Interviewer: The target is competence protein ComE from Betaproteobacteria: MFKLSWLRRTLIGLSCWVICAAASALDINQANEAELDSLKGMGPALSRHVLKARAEEDFKSWADLLQRVSGMGPGKAKQFSAQGLTVNGQTFPEAREPKHHGQQRP

The starting antibody Fv, numbered sequentially along each chain, is: VH: QVQLVQSGAEVKKPGASVKVSCKAFGYTDTSRYIHWVRQAPGQGLEWVGWILPNDGDTNYAQKFQGRVTMTRDTSISTAYMELSRLRSDDTAVYYCARRLNGSSHRFIWGQGTMVTVSS VL: DIQMTQSPSSVSASVGDRVTIACRASESVDDKLNWYQQRPGKAPQLLIYAADNLESGVPSRFSGSGSGTDFTLTINSLQPEDFATYYCQQLRGNKWTFGGGTKLEIK

Computed backbone of the complex, before any changes:
Amino acid sequence: MFKLSWLRRTLIGLSCWVICAAASALDINQANEAELDSLKGMGPALSRHVLKARAEEDFKSWADLLQRVSGMGPGKAKQFSAQGLTVNGQTFPEAREPKHHGQQRP
Amino acid sequence: QVQLVQSGAEVKKPGASVKVSCKAFGYTDTSRYIHWVRQAPGQGLEWVGWILPNDGDTNYAQKFQGRVTMTRDTSISTAYMELSRLRSDDTAVYYCARRLNGSSHRFIWGQGTMVTVSS
Amino acid sequence: DIQMTQSPSSVSASVGDRVTIACRASESVDDKLNWYQQRPGKAPQLLIYAADNLESGVPSRFSGSGSGTDFTLTINSLQPEDFATYYCQQLRGNKWTFGGGTKLEIK
């Protein structure tokens, strides 16, 4: 009766809405290894380095994360933040001046 | 939510070894230290050390160096603490504890394991 | 290792009293100090974390203060269920040290 392909097309539209609206935050201080590894650009070496550093102490900020995890530079931080990674609920800080234009997130 | 369940009470003779287990239930994350703490009857809390189940790295309190070995089996979400060459003053309740996700200072504790060392 | 000196070792107080317990560290632990309540036969239960943060479900009559080396736990309006032993814990560098404990007796 109901085809899975039809349901998938409807869910894709809904998923876009849910992803955009819910921008599901994955917090660095709550993420497990599998969740970190699901981030594009997060290789196993980097995720293990993150988890080893976090075992010592939760990350206080993005600056703390970048300081304590070698291989986590501003480029990667921006990339991961765009995928929903947060540090204590905060996204990676960018230049505060709106460069603008109407484009919020490419 | 995480729960830590420890093995049952043990009675040992001086000179023996004891191995206490701490099994994690619920959301299991191998990247958090499992700490071990003991408390002799009528006395305070004493840190024994930690293990990181992810890579098996350990850190022991100086008092226990050479007598304690911490291990893990990540396939069953279980950490172990083995104390050798037991003495009567090793009689204590042994606790495991793990830091909660998303917290710097909050821990969940196991129910404790009574180890009695008597002749 | 960081030594923790906890005082007093015991205190007797009446229901409704205000009780203050102190811990002093031999060197700075910043805010890496927790307070635990331990009832007889039970595991320690977290009351205060990071010096002054109340754990979820802990009554507001409990409060913590301090940083660096000097810390206090305060219980306002003591209740019968507060009869227990209290411990401070420093956790800098994940090498834990506990205070010697304070046994609170209700009179």

Where do they meet?

Designer: Mainly along the target's helix from R48 to E56, and its loops at N29 to N32 and E57 to D58. All structures and binding outcomes here are computed predictions, not measurements. Each mutant is compared with the reference, the best design so far.

Interviewer: Heavy R99, in CDR-H3, forms a salt bridge with target D58 and hydrogen-bonds to the backbone of target R54. Does R to L at position 99 favour or disfavour complex formation?

Designer: It is strongly disfavoured in the prediction, and no reliable pose emerges. Leucine's side chain can make neither bond, which is the likely cause.

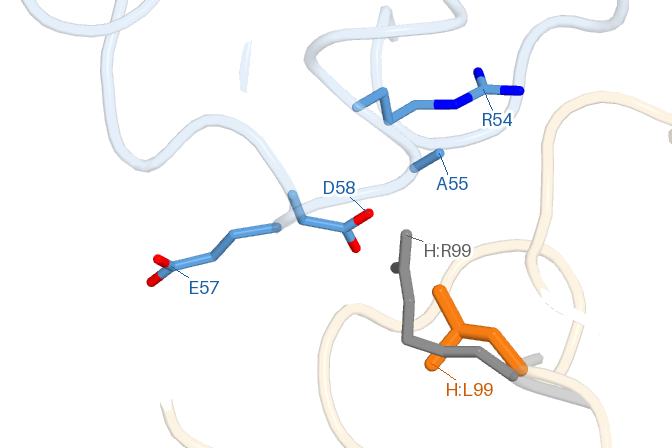
R (gray) to L (orange) at heavy position 99, overlaid on the reference pose, with target R54, A55, E57 and D58 in blue. Only one of the repeated predictions is pictured each time, with dashes for its possible hydrogen bonds; the text goes by what most predictions agree on, which may be fewer bonds.

Interviewer: Heavy R32, in CDR-H1, pairs with target D58, bonds to the N29 backbone and lies against the like-charged R54. Does R to S at position 32 make a weaker binder?

Designer: Yes, predicted weaker, with an uncertain pose. Serine removes the repulsion but is probably too small to replace arginine's contacts.

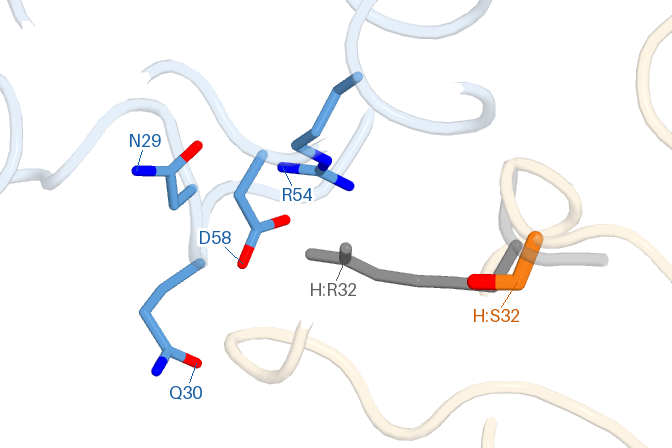
R to S at heavy position 32, with target N29, R54 and D58.

Interviewer: Heavy N101, in CDR-H3, only grazes target N29 and Q30. With N to V at position 101, should we expect improvement?

Designer: Yes, improvement is expected, and this becomes the reference. Valine rests against target Q30, perhaps settling the loop. Heavy Y27, R99 and G102 gain hydrogen bonds to the target, although heavy S31 loses one.

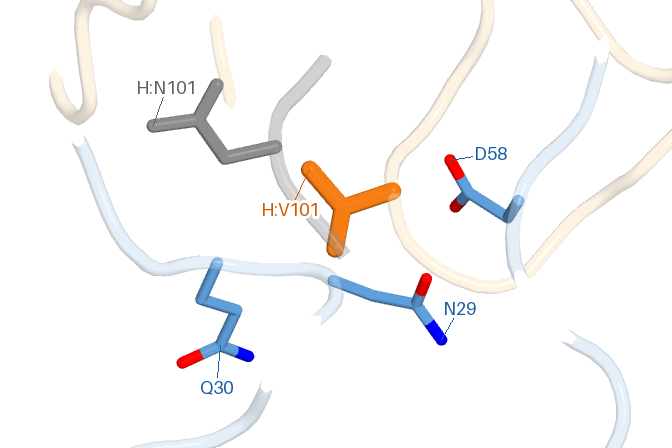
N to V at heavy position 101, with target N29, Q30 and D58.

Interviewer: Light N94, in CDR-L3, hydrogen-bonds to both the backbone and side chain of target E56. Is the complex favoured by N to I at position 94?

Designer: It is predicted to be heavily disfavoured. Isoleucine touches E56 without bonding, and heavy Y33 loses its bond there too, probably leaving the glutamate short of polar partners.

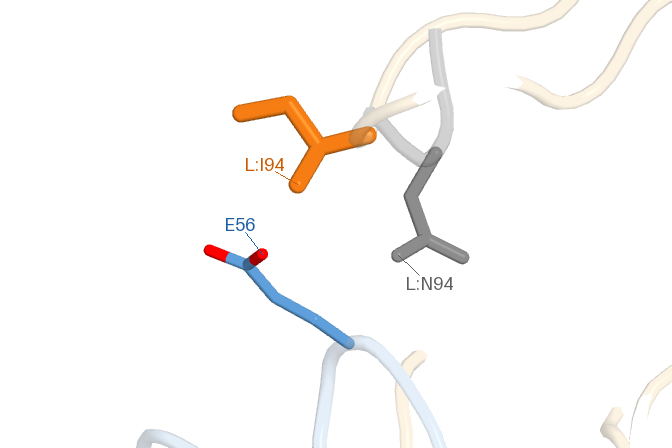
N to I at light position 94, with the reference overlaid on the mutant's pose beside target E56.

Interviewer: Heavy V101 sits against target Q30. Does V to H at position 101 weaken binding?

Designer: Yes, predicted binding is much weaker, with no dependable pose. The larger, more polar ring may not fit where valine does.

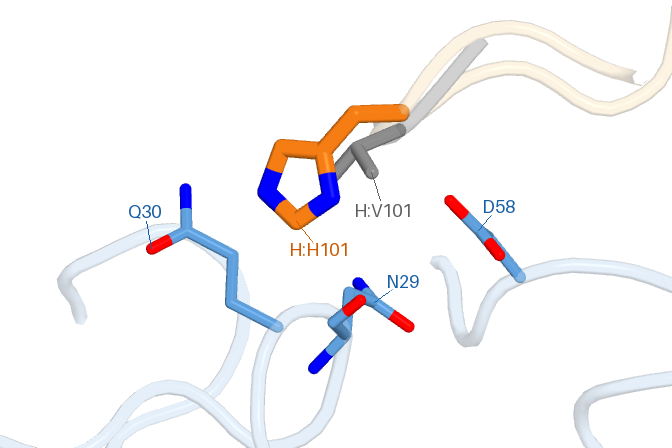
V to H at heavy position 101, overlaid on the reference pose, with target N29, Q30 and D58.

Interviewer: Heavy Y27, in CDR-H1, leans on target Q30 and bonds to its backbone. Should Y to T at position 27 improve the binder?

Designer: No, expect no meaningful change, so tyrosine stays. Threonine makes no lasting contact, which suggests tyrosine's contacts are dispensable.

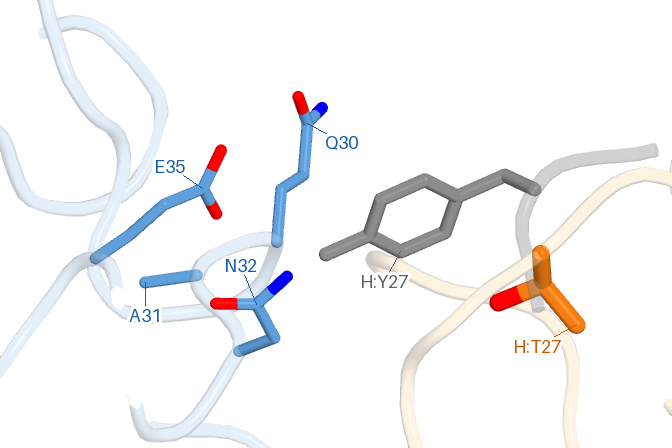
Y to T at heavy position 27, with target Q30, A31 and N32.

Interviewer: Heavy S31, in the same loop, touches target L51. Does S to N at position 31 favour or disfavour the complex?

Designer: It is sharply disfavoured in the prediction. Asparagine still touches L51, but heavy N54 loses its bond to target E33, and heavy R99 its bond to the target's A55 backbone. The extra bulk may displace neighbouring loops.

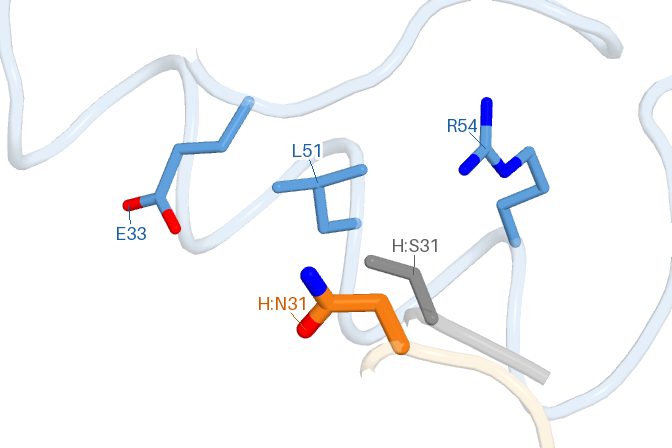
S to N at heavy position 31, with target E33, L51 and R54.

Interviewer: Heavy N54, in CDR-H2, hydrogen-bonds to target E33. Does N to L at position 54 make a weaker binder?

Designer: No, a stronger one by prediction, and the swap joins the reference. Leucine nestles against target R48, L51 and K52, while heavy S31 regains its bond to target R54. Arginine and lysine have long hydrocarbon stems, so with L51 they plausibly offer a hydrophobic patch.

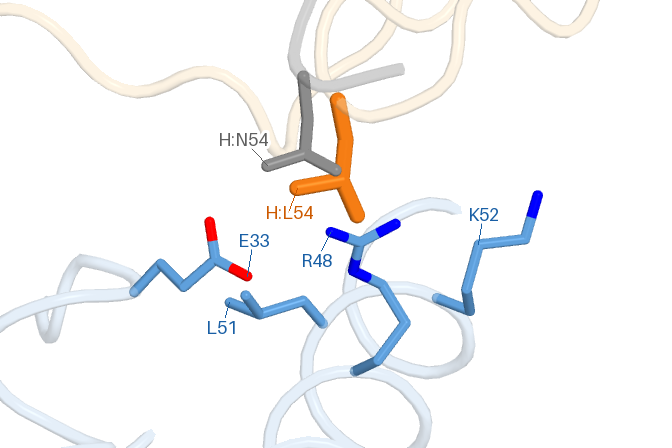
N to L at heavy position 54, with target E33, R48, L51 and K52.

Interviewer: Heavy R99 still holds target D58 and the R54 backbone. Should we expect a gain from R to W at position 99?

Designer: No, expect a decline. Tryptophan only brushes D58, and heavy G102 loses its bond to that residue. Bulk apparently cannot replace the charge pair.

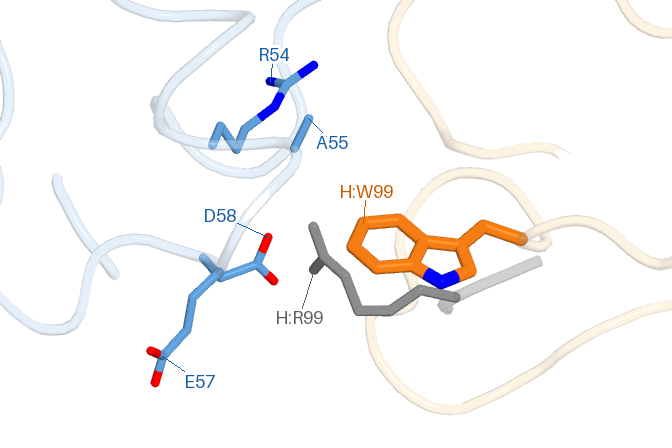
R to W at heavy position 99, with target R54 and D58.

Interviewer: Heavy S31 now touches target L51 and bonds to R54. Is complex formation favoured by S to P at position 31?

Designer: It is computed to be strongly disfavoured, with no trustworthy pose. Proline lacks both the hydroxyl and the backbone NH, and may distort the loop.

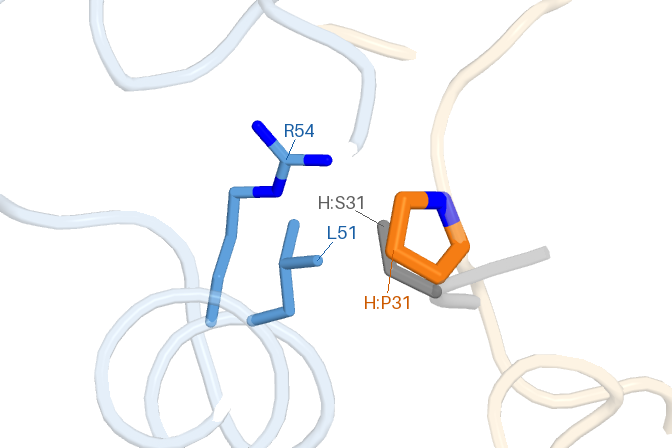
S to P at heavy position 31, overlaid on the reference pose, with target L51 and R54.

Interviewer: Heavy D57, in CDR-H2, forms a salt bridge with target K52. Does D to N at position 57 weaken binding?

Designer: No, predicted binding is about unchanged, and aspartate stays. Asparagine scarcely reaches K52, and heavy L52 and L54 lose their packing against it. Heavy D55 also pairs with that lysine, which may suffice.

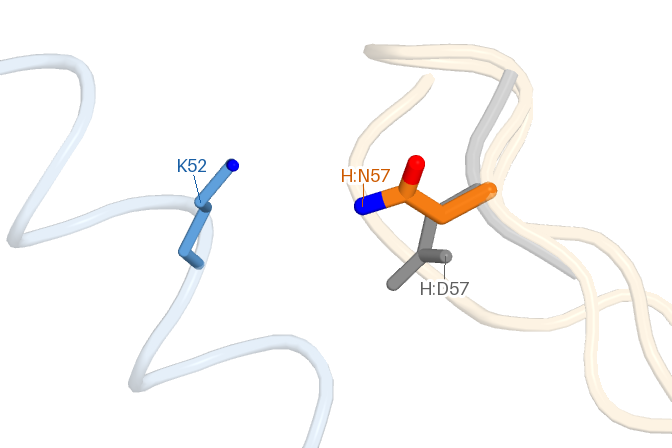
D to N at heavy position 57, with target K52.

Interviewer: Should R to M at heavy position 99, the partner of target D58 and the R54 backbone, bring improvement?

Designer: No, a decline is expected. Methionine finds no stable contact, and heavy G102 loses its bond to D58. Length and flexibility seem insufficient without arginine's charged tip.

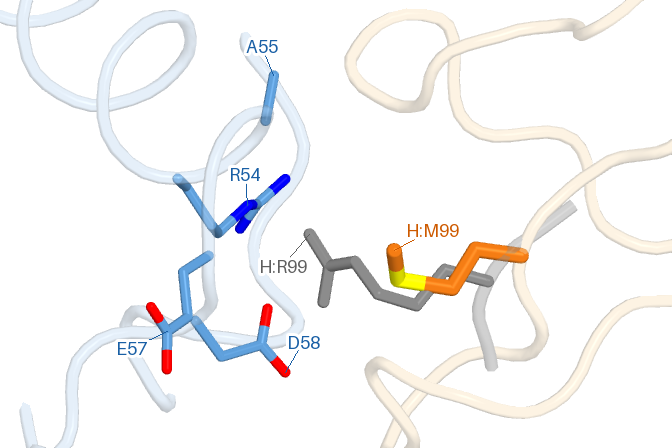
R to M at heavy position 99, with target R54 and D58.

Interviewer: Heavy R32 still engages target D58 and the N29 backbone, close to R54. Does R to Y at position 32 favour or disfavour the complex?

Designer: It is favoured in the prediction, giving a new reference. Tyrosine only skims target N29 and R54. Heavy S104 gains a bond to the target's D58 backbone, while heavy G102 and L54 each lose a contact. Less repulsion at this position may help, but serine offers that too, so the ring's size or shape probably matters.

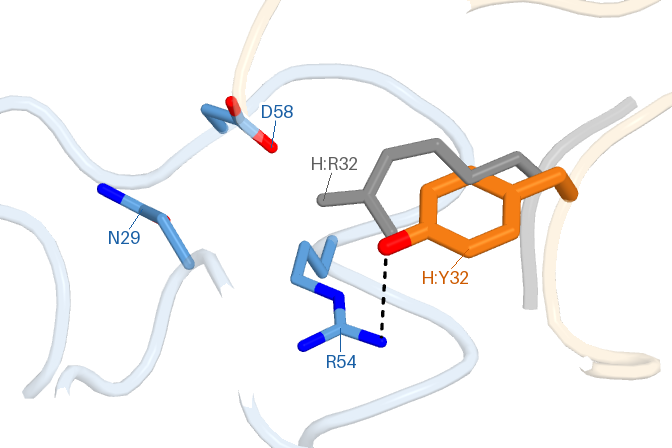
R to Y at heavy position 32, with target N29, R54 and D58.

Interviewer: Given that light touch on target N29 and R54, does Y to Q at heavy position 32 make a weaker binder?

Designer: Yes, predicted far weaker. Glutamine grazes R54, while bonds from heavy S103 to target D58 and light N94 to the target's E56 side chain disappear. The ring may support the surrounding loops.

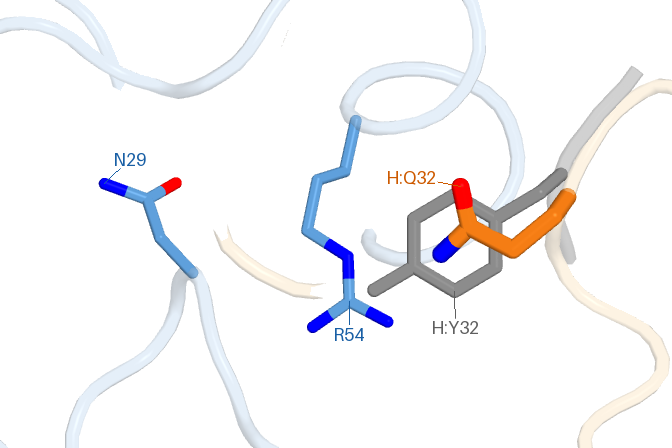
Y to Q at heavy position 32, with target N29 and R54.

Interviewer: Heavy R99 keeps its bonds to target D58 and the R54 backbone, but now sits near R54's positive charge. Should we expect improvement from R to Y at position 99?

Designer: No, expect a steep decline. Tyrosine has no persistent contact, heavy S103 and S104 lose their bonds to target D58, and heavy V101 shifts from target Q30 to D58. Arginine appears to anchor the whole loop.

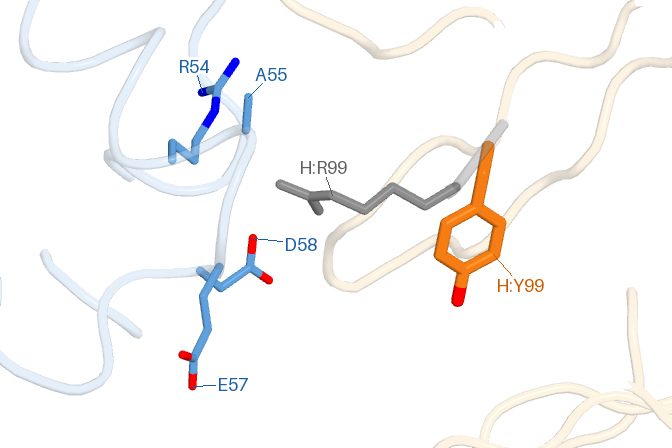
R to Y at heavy position 99, with target R54 and D58.

Interviewer: Heavy L52, in CDR-H2, lies against target K52 and A55. Is the complex favoured by L to Q at position 52?

Designer: It is modelled as disfavoured. Glutamine hardly meets either residue, and heavy D57 loses its salt bridge. A polar amide probably suits this hydrocarbon surface poorly.

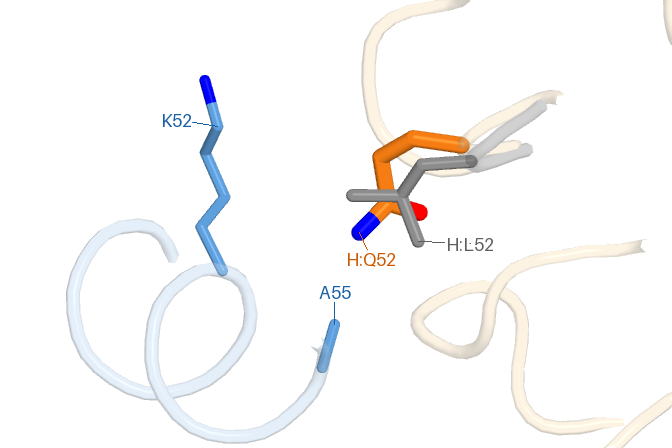
L to Q at heavy position 52, with target K52 and A55.

Interviewer: At that same contact with target K52 and A55, does L to V at heavy position 52 weaken binding?

Designer: Yes, greatly, the prediction says. Valine keeps no steady hold, and heavy S103 and light N94 each lose a hydrogen bond. It is hydrophobic but presumably too short.

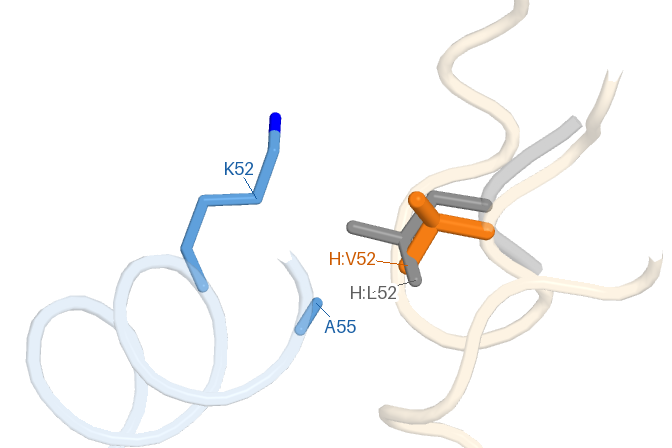
L to V at heavy position 52, with target K52 and A55.

Interviewer: Heavy S103, in CDR-H3, bonds through its backbone to target D58. Should S to P at position 103 improve the binder?

Designer: No, expect a decline. Proline makes no consistent contact, and heavy R99, heavy S104 and light N94 each lose a bond, though heavy L54 gains one. The missing backbone NH and a stiffer loop are likely reasons.

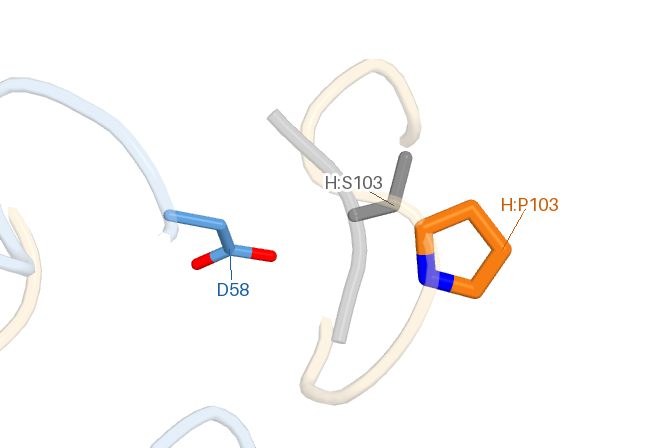
S to P at heavy position 103, with target D58.

Interviewer: Which design ranks highest overall?

Designer: The one with three heavy swaps: R to Y at position 32, N to L at position 54 and N to V at position 101. It has a confidently modelled interface and is predicted to bind far better than the start: VH: QVQLVQSGAEVKKPGASVKVSCKAFGYTDTSYYIHWVRQAPGQGLEWVGWILPLDGDTNYAQKFQGRVTMTRDTSISTAYMELSRLRSDDTAVYYCARRLVGSSHRFIWGQGTMVTVSS VL: DIQMTQSPSSVSASVGDRVTIACRASESVDDKLNWYQQRPGKAPQLLIYAADNLESGVPSRFSGSGSGTDFTLTINSLQPEDFATYYCQQLRGNKWTFGGGTKLEIK

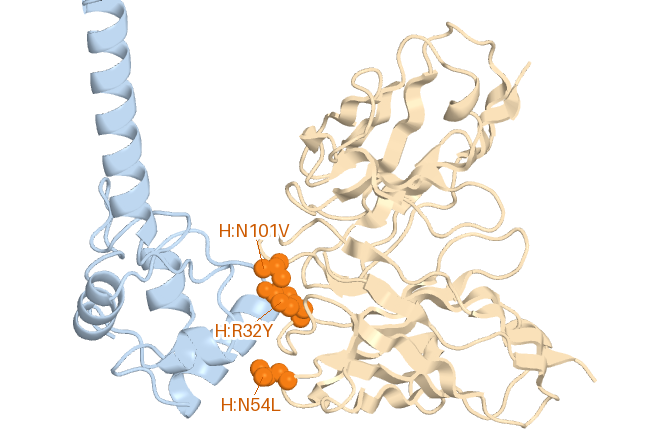
The whole final complex, with the target pale blue, the binder pale orange and side chains differing from the start as orange spheres.

Interviewer: What does this target want from a binder?

Designer: The predictions favour polar partners for its acidic stretch: heavy R99 and a backbone donor at heavy 103 for target D58, and light N94 for target E56. They favour hydrophobic side chains of suitable reach alongside, with heavy L52 and L54 on the helix and heavy V101 on target Q30. Heavy 31 does best as a small serine and heavy 32 as tyrosine, while heavy 27 and 57 each tolerate the swap tried.

They argue against replacing heavy R99, putting a hydrophobic residue at light 94, enlarging heavy 31 or 101, making heavy 52 shorter or polar, and placing proline at heavy 31 or 103.